The target was a carboxymuconolactone decarboxylase family protein from Deinococcus.

Target sequence: MWESGGIRLTDRERHTIPLGMLAALGREKELGGHVRATANRGVSERDLSDVLQWVAIYAGVPAALGAFNTARRVYTEKPEG

Starting antibody Fv, numbered sequentially along each chain: VH: QVQLQQSGPELVRPGVSVKISCKGSGYSESKHQSHWVKQSHAKSLEWIGVFVPHLELSNYNQKFKGRATMTVDKSSSTAYMELARLTSEDSAIYYCARGSSFTLFVFYMDYWGQGTSVTVSS VL: DIVLTQSPASLAVSLGQRATISCRASESLVYQGFNLLNWFQQKPGQPPKLLISADNKLQSGVPARFIGSGSGTDFSLNIHPVEEDDTAMYFCQQGLFLPYTFGGGTKLEIK

Backbone model:
Amino acid sequence: MWESGGIRLTDRERHTIPLGMLAALGREKELGGHVRATANRGVSERDLSDVLQWVAIYAGVPAALGAFNTARRVYTEKPEG
Amino acid sequence: QVQLQQSGPELVRPGVSVKISCKGSGYSESKHQSHWVKQSHAKSLEWIGVFVPHLELSNYNQKFKGRATMTVDKSSSTAYMELARLTSEDSAIYYCARGSSFTLFVFYMDYWGQGTSVTVSS
Amino acid sequence: DIVLTQSPASLAVSLGQRATISCRASESLVYQGFNLLNWFQQKPGQPPKLLISADNKLQSGVPARFIGSGSGTDFSLNIHPVEEDDTAMYFCQQGLFLPYTFGGGTKLEIK
Repeated sequence: MWESGGIRLTDRERHTIPLGMLAALGREKELGGHVRATANRGVSERDLSDVLQWVAIYAGVPAALGAFNTARRVYTEKPEG
Repeated sequence: QVQLQQSGPELVRPGVSVKISCKGSGYSESKHQSHWVKQSHAKSLEWIGVFVPHLELSNYNQKFKGRATMTVDKSSSTAYMELARLTSEDSAIYYCARGSSFTLFVFYMDYWGQGTSVTVSS
Repeated sequence: DIVLTQSPASLAVSLGQRATISCRASESLVYQGFNLLNWFQQKPGQPPKLLISADNKLQSGVPARFIGSGSGTDFSLNIHPVEEDDTAMYFCQQGLFLPYTFGGGTKLEIK
């Protein structure tokens, strides 16, 4: 189904695509920063889990595992207080 | 209780296909992967592949690619594995197994079905 | 594909003694601090049962006398003290690279 107005990525897609790419490339610091920046901006932990399952299938389990560990650290960080 | 119930034994001739079912209960299928494993004898376990139903993603062991097809009927929580062009080498017990949790990216095979015996004889 | 070599192929151990089952991987199974080797027990007529998951983590409901150890390419499953209920096939399985692969199994008998 092709829309006559061209191709438009949703905000969720614009945030999840970089997450998948950074995870697949093993860019852990950049991934962590991006996970932190998109928290509460329409990218849920479930969305990221789905992204990382794609990474595991197409880029390999090691990349997905590394990204999962990075994301888990971000989600378990306490705000400074 | 997590349970995986597989279809009954199959006795078939060479050259046909077999389709094995695996009905899951006691967990949310949308959050788990389905694995299939072949056991041709007591010391031989071979991973056939994994299917992620809610993403429609699969990965097949190359040994089975092109002959094995994994699907899931989400409405009945039933996974299927069809194996085509059977030979005597395909006589085995076939298991379905659940992947652990979608929040864990190491795909543990934590709960297994009882197995389906397939016998290919001429 | 990663080859897992188990030894011994079979093992007879007196009740109350120690059983040691080895698994060697053709490539390292350590990634970013995780050891992605699992151990399964399979009793006659039953499906495999997960005993120990990655990083030698004992699964719920599995007795503490089952101890996984090792990292990299060399792993062990120790059972001490061995009980009659431990008669089974034991398999290692790697979960780091697709396709997943299993070891050739070790048959444990009590004698």

All structures and shifts in binding were computed, not measured.

Design 1 changed heavy-chain L to M at position 57 and F to Y at 105, plus light-chain F to N at 34 and Y to W at 100. Heavy-chain L57 had touched target W54 and I57, and F105 target S49, L52, Q53 and F68; light-chain F34 had met target L65 and N69, while Y100 grazed target V61. It scored below the starting design. The complex could not be modelled reliably, leaving the cause open.

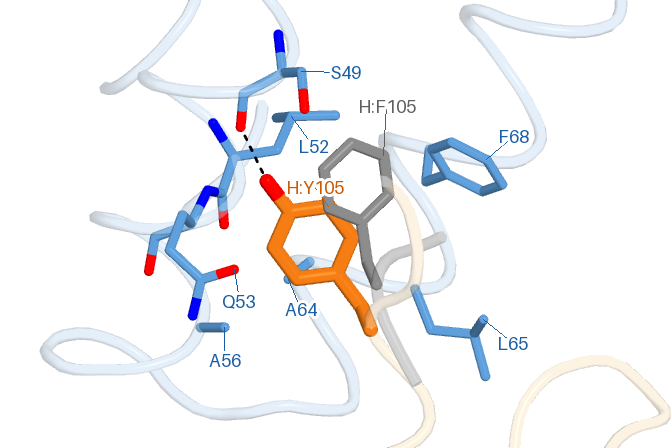
Heavy-chain F to Y at position 105 (old side chain gray, new orange), with target L52, Q53 and F68 (blue). Here and below, any dashes link polar atoms that lie close in one sampled model; the text counts only contacts that most of the models share.

Design 2 changed heavy-chain L to I at position 55, which lay against target D50 and W54, and light-chain Q to D at 32, which hydrogen-bonded to target E28. Predicted binding was reduced. No dependable structure emerged, though aspartate may have been repelled by E28 in this orientation.

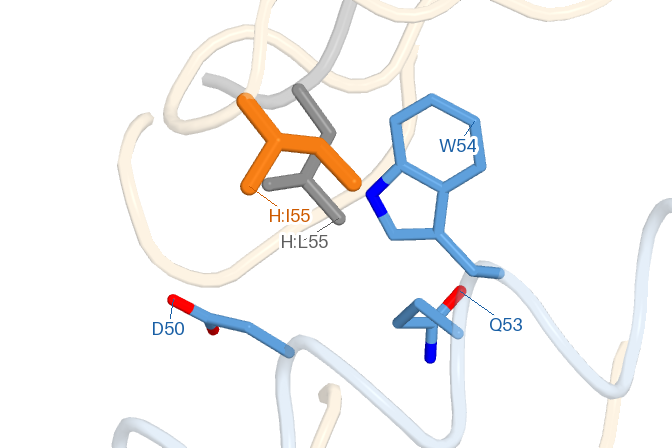
Heavy-chain L to I at position 55, with target D50 and W54.

Design 3 changed heavy-chain H to V at position 54 and L to M at 104, plus light-chain Y to W at 31 and L to Y at 96. Heavy-chain H54 had hydrogen-bonded to target D50, L104 had touched target F68, and both light-chain residues had met target P62. It ranked far worse. Its placement was uncertain, but valine could not have kept the histidine's hydrogen bond.

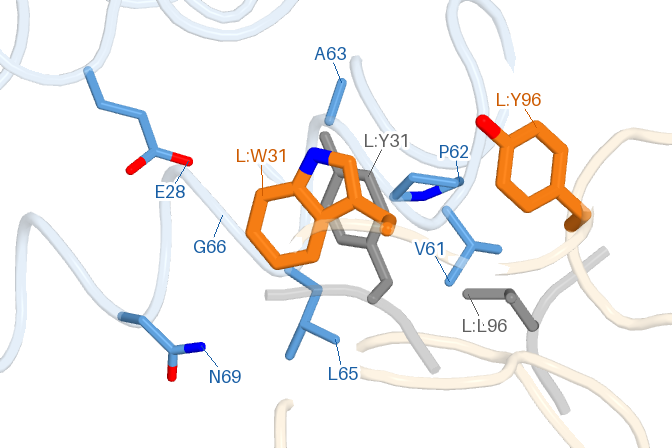
Light-chain Y to W at position 31 and L to Y at 96, near target P62.

Design 4 changed heavy-chain L to M at position 57, beside target W54 and I57, and light-chain F to L at 34, beside target L65 and N69. It scored far below the starting design, with no trustworthy structure to explain why.

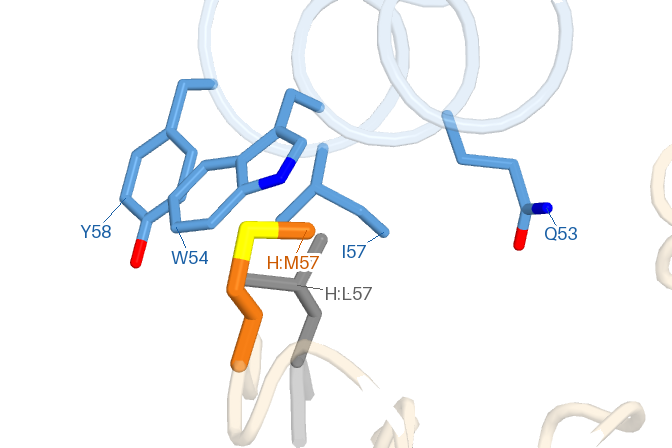
Heavy-chain L to M at position 57, with target W54 and I57.

Design 5 repeated both changes of design 2, adding heavy-chain L to A at position 57, beside target W54 and I57, and light-chain L to P at 98, beside target V61. The modelled interface improved, and this became the current lead.

The antibody shifted. Heavy-chain I55 touched target D50 and W54, and A57 kept W54; light-chain P98 reached target Y58, while D32 had no lasting partner. Heavy-chain V50 and V52 gained target I57, and the heavy-chain S58 backbone hydrogen-bonded to target Y58. Heavy-chain Q33 lost its bond to target Q53, and light-chain F34 and L36 left target L65. Since the repeated pair had ranked worse alone, the smaller alanine, the rigid proline or both probably enabled the new fit.

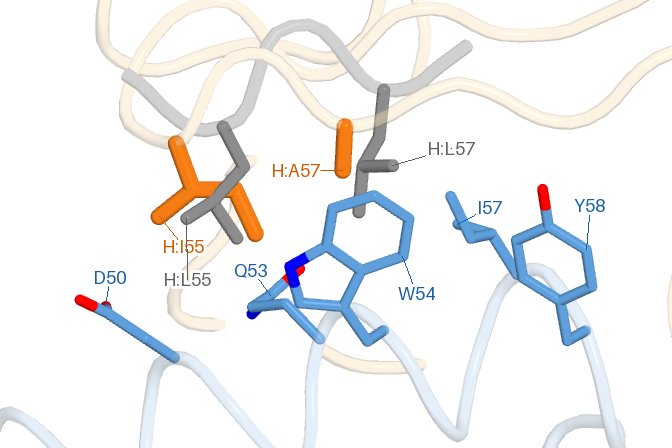
Heavy-chain L to I at position 55 and L to A at 57, with target D50, W54 and I57.

Design 6 changed heavy-chain N to V at position 59 and F to I at 107, plus light-chain Y to I at 31 and P to N at 98. Heavy-chain N59 and light-chain Y31 had hydrogen-bonded to the target backbone at I57 and G66, respectively. Heavy-chain F107 had touched target A56, I57 and V61, and light-chain P98 target Y58. Predicted binding was greatly reduced. The geometry was unresolved, but losing both hydrogen-bonding side chains plausibly contributed.

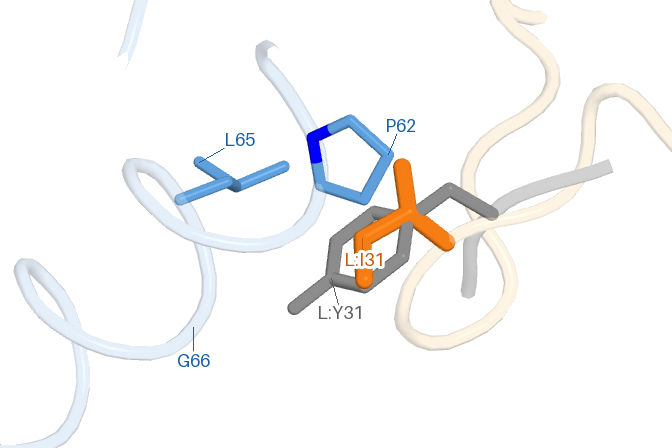
Light-chain Y to I at position 31, with target P62, L65 and G66.

Design 7 changed heavy-chain S to K at position 58, whose backbone bonded to target Y58, and light-chain Y to R at 31, which rested on target P62 and L65. It ranked far worse and could not be placed reliably. Arginine may have suited that nonpolar patch poorly.

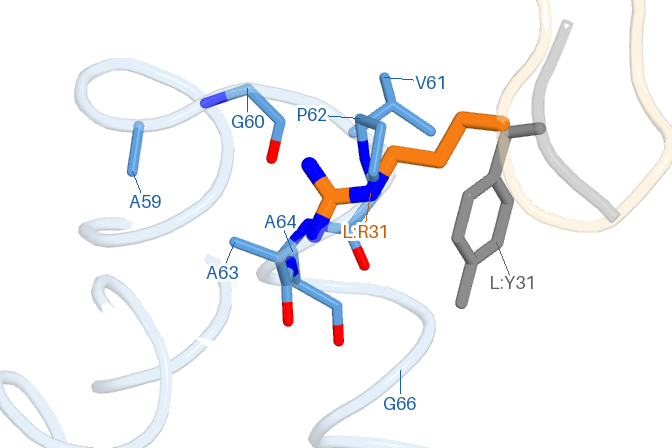
Light-chain Y to R at position 31, overlaid on the earlier pose near target P62 and G66.

Design 8 changed heavy-chain I to V at position 55, E to H at 56 and S to D at 58, plus light-chain L to Y at 96. The heavy-chain residues had lined target D50, W54 and Y58; the leucine had touched target P62 and shared a backbone hydrogen bond with target V61. Predicted binding was essentially unchanged, so the current lead stayed. Those contacts survived, and light-chain L36 gained target P62. Backbone bonds probably made positions 58 and 96 tolerant of these replacements.

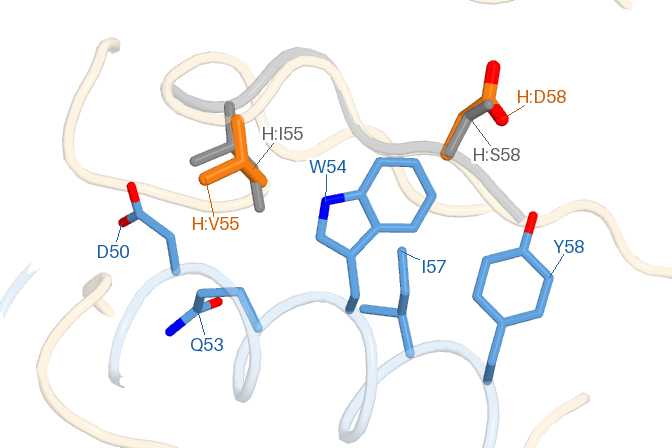
Heavy-chain I to V at position 55 and S to D at 58, with target D50, W54 and Y58.

Design 9 changed heavy-chain S to E at position 58, bonded to target Y58, plus light-chain F to Y at 97 and Y to E at 100. The phenylalanine had covered target A59, G60 and P62, and the tyrosine had brushed target A56 and I57. It scored above the current lead and replaced it. Heavy-chain E58 kept the backbone bond, light-chain Y97 kept only target P62, and light-chain E100 had no persistent contact. Heavy-chain L104 gained target Q53, while I55 lost target W54 and F107 lost target A56 and I57. These contacts did not explain the gain.

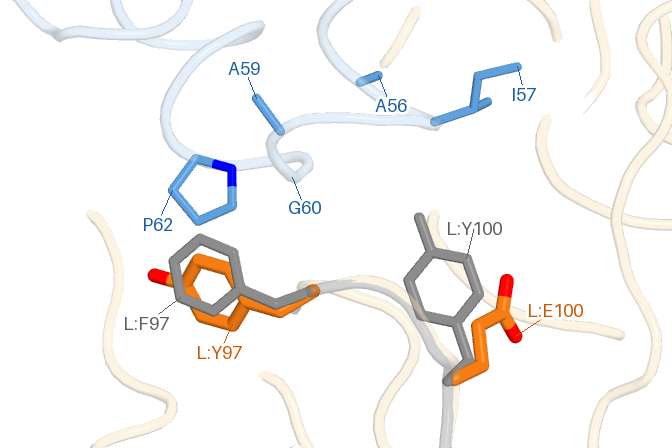
Light-chain F to Y at position 97 and Y to E at 100, with target I57 and P62.

Design 10 changed heavy-chain F to S at position 102, which had grazed target Q53. It ranked about the same and was not kept. Serine made no stable contact, suggesting the ring contributed little.

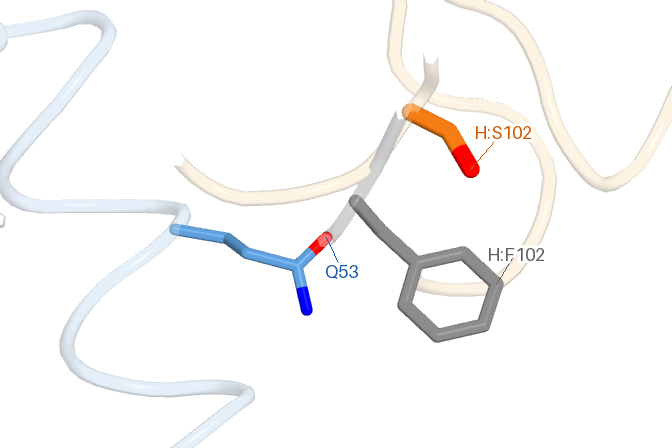
Heavy-chain F to S at position 102, with target Q53.

Design 11 changed light-chain L to F at position 96, beside target V61 and P62, and P to A at 98, beside target Y58. It scored roughly level with the current lead, which stayed. Phenylalanine kept the backbone bond and leaned on target V61, alanine brushed target I57, and light-chain Y97 gained target G60. Small gains and losses may have cancelled.

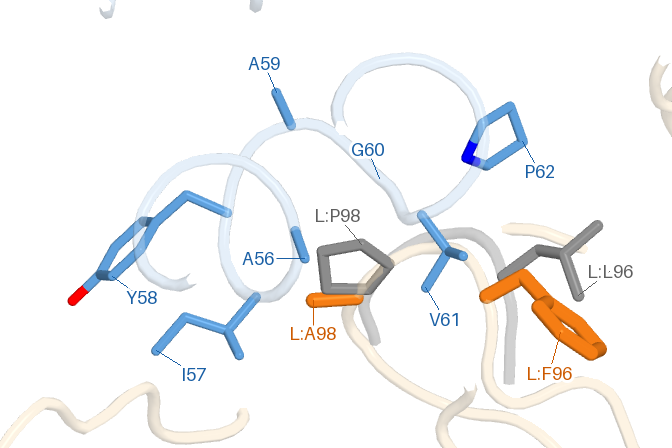
Light-chain L to F at position 96 and P to A at 98, with target Y58, V61 and P62.

Design 12 changed light-chain L to Y at position 36, which had no lasting target contact. Predicted binding was improved, and the change was carried forward. Tyrosine only skimmed target L65, but heavy-chain F105 gained target L52, Q53 and A64, while L104 left Q53. The larger side chain may have helped indirectly, by seating the heavy-chain loop.

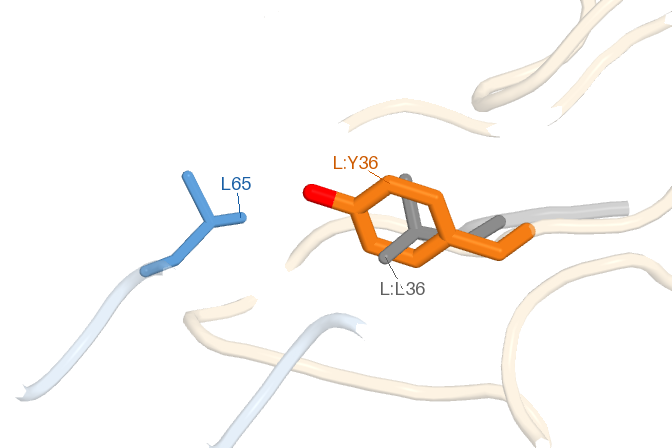
Light-chain L to Y at position 36, with target L65.

Design 13 changed heavy-chain E to P at position 58 and F to Y at 107. In the current lead, the glutamate's backbone bonded to target Y58, and the phenylalanine touched target A56, I57 and V61. It ranked far worse, without a credible structure. Proline lacks a backbone NH and might have disrupted that bond, or the added hydroxyl might have been awkward among nonpolar neighbours.

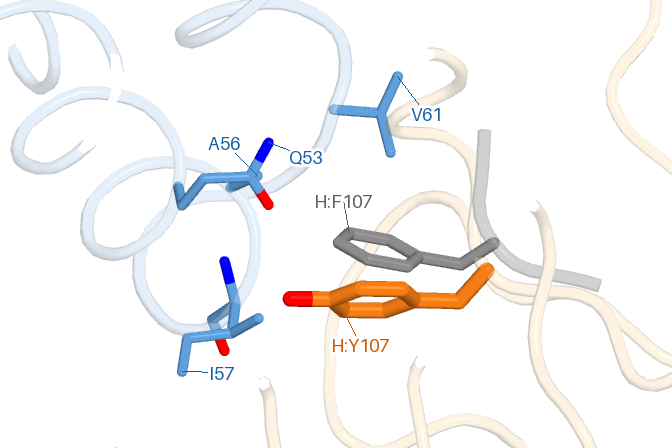
Heavy-chain F to Y at position 107, overlaid on the earlier pose near target A56, I57 and V61.

Design 14 changed heavy-chain N to V at position 59, F to Y at 102 and F to W at 105, plus light-chain P to S at 98. The asparagine and proline had touched target I57 and Y58, heavy-chain F102 had met target Q53, and F105 had nestled among target L52, Q53, A56, A64, L65 and F68. It scored far below the current lead. Its contacts were uncertain, but tryptophan may have been too bulky, and valine could not replace asparagine's hydrogen bond.

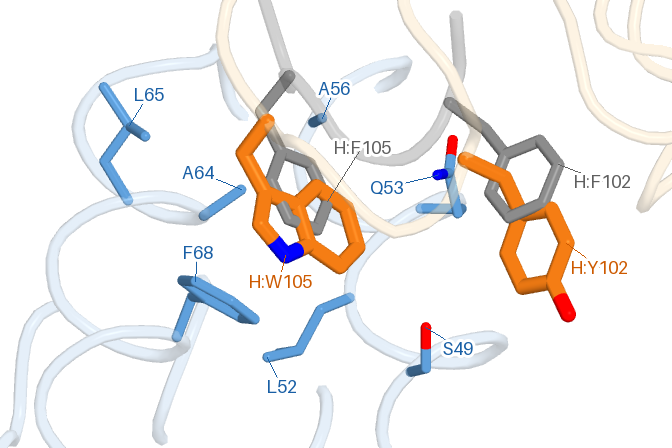
Heavy-chain F to W at position 105 and F to Y at 102, with target L52, Q53 and F68.

Design 15 changed heavy-chain F to Y at position 102 and F to I at 107, plus light-chain Y to S at 97 and P to S at 98. Together, the old residues had touched target Q53, A56, I57, Y58, V61 and P62. Predicted binding was sharply reduced. No reliable model resulted, but the serines probably offered too little nonpolar surface.

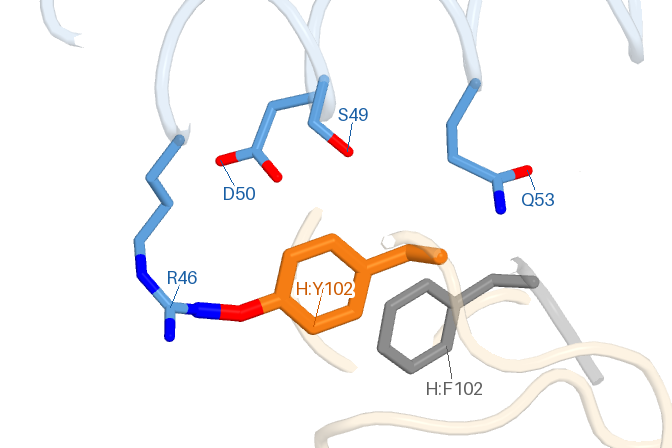
Heavy-chain F to Y at position 102, with target S49 and Q53.

Design 16 changed heavy-chain G to A at position 99 and Y to V at 108, neither in regular contact with the target. It ranked better and became the current lead. Neither new residue engaged the target, and heavy-chain F107 lost target V61, so contacts offered no explanation. The changes may have reshaped or steadied the base of CDR-H3.

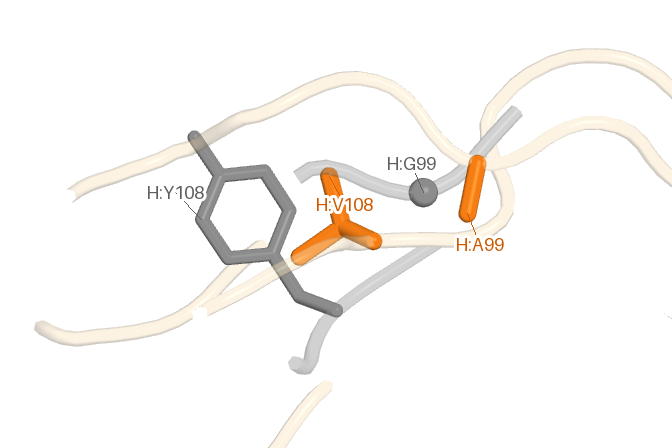
Heavy-chain G to A at position 99 and Y to V at 108, with no target residue nearby.

Design 17 changed heavy-chain S to T at position 100 and F to R at 102, both then without stable target partners. Predicted binding was about unchanged, and neither was kept. The replacements also lacked partners, which probably explained the tolerance.

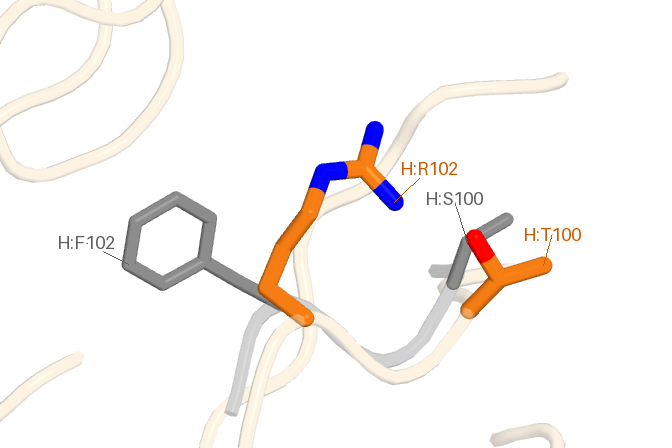
Heavy-chain S to T at position 100 and F to R at 102, with no target residue nearby.

Design 18 changed heavy-chain A to P at position 57, beside target W54, and light-chain L to Q at 96, beside target V61 and P62. It ranked far worse, and its placement was unresolved. Proline may have distorted CDR-H2, or glutamine may have been too polar where leucine, phenylalanine and tyrosine had fitted.

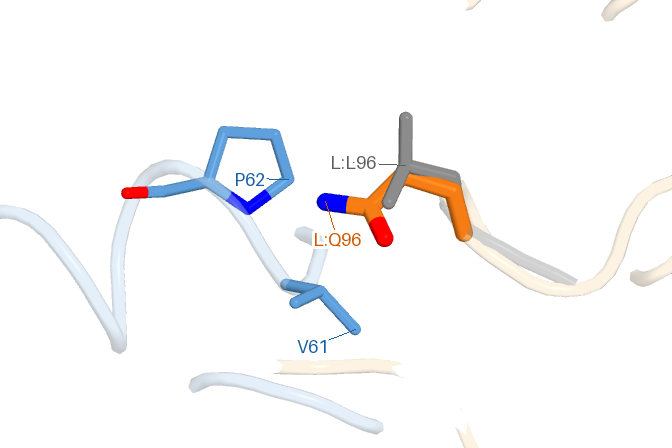
Light-chain L to Q at position 96, overlaid on the earlier pose near target V61 and P62.

Design 16, which also carried the changes of designs 5, 9 and 12, was best overall. It ranked far better than the start, and its interface was predicted with moderate confidence.

Final sequence: VH: QVQLQQSGPELVRPGVSVKISCKGSGYSESKHQSHWVKQSHAKSLEWIGVFVPHIEAENYNQKFKGRATMTVDKSSSTAYMELARLTSEDSAIYYCARASSFTLFVFVMDYWGQGTSVTVSS VL: DIVLTQSPASLAVSLGQRATISCRASESLVYDGFNYLNWFQQKPGQPPKLLISADNKLQSGVPARFIGSGSGTDFSLNIHPVEEDDTAMYFCQQGLYPPETFGGGTKLEIK

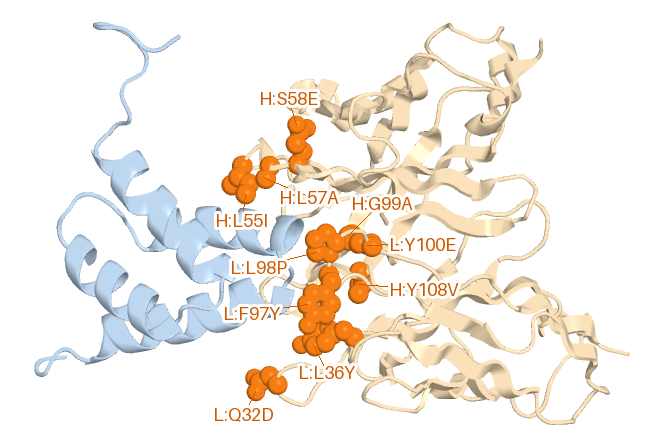
The final complex, with the target pale blue, the antibody pale orange and changed side chains as orange spheres.

The predictions favored a largely nonpolar interface secured by hydrogen bonds involving backbone atoms. On the heavy chain, that meant phenylalanine at 105 among target L52, A56, A64, L65 and F68, leucine at 104 against target F68, and asparagine at 59 bonding to the target I57 backbone. Compact aliphatic residues at 50, 52, 55 and 57 lined the target helix from D50 to I57, and position 58 accepted serine, aspartate or glutamate while its backbone bonded to target Y58.

On the light chain, they favored tyrosines at 31 and 97 around target P62, leucine or an aromatic at 96, proline or alanine at 98, and tyrosine at 36, the only gain traced to a single change. They argued against proline at heavy-chain 57 or 58, valine at heavy-chain 59, small polar residues at light-chain 98, and replacing heavy-chain F105, heavy-chain F107 or light-chain Y31, though each warning came from designs carrying several changes.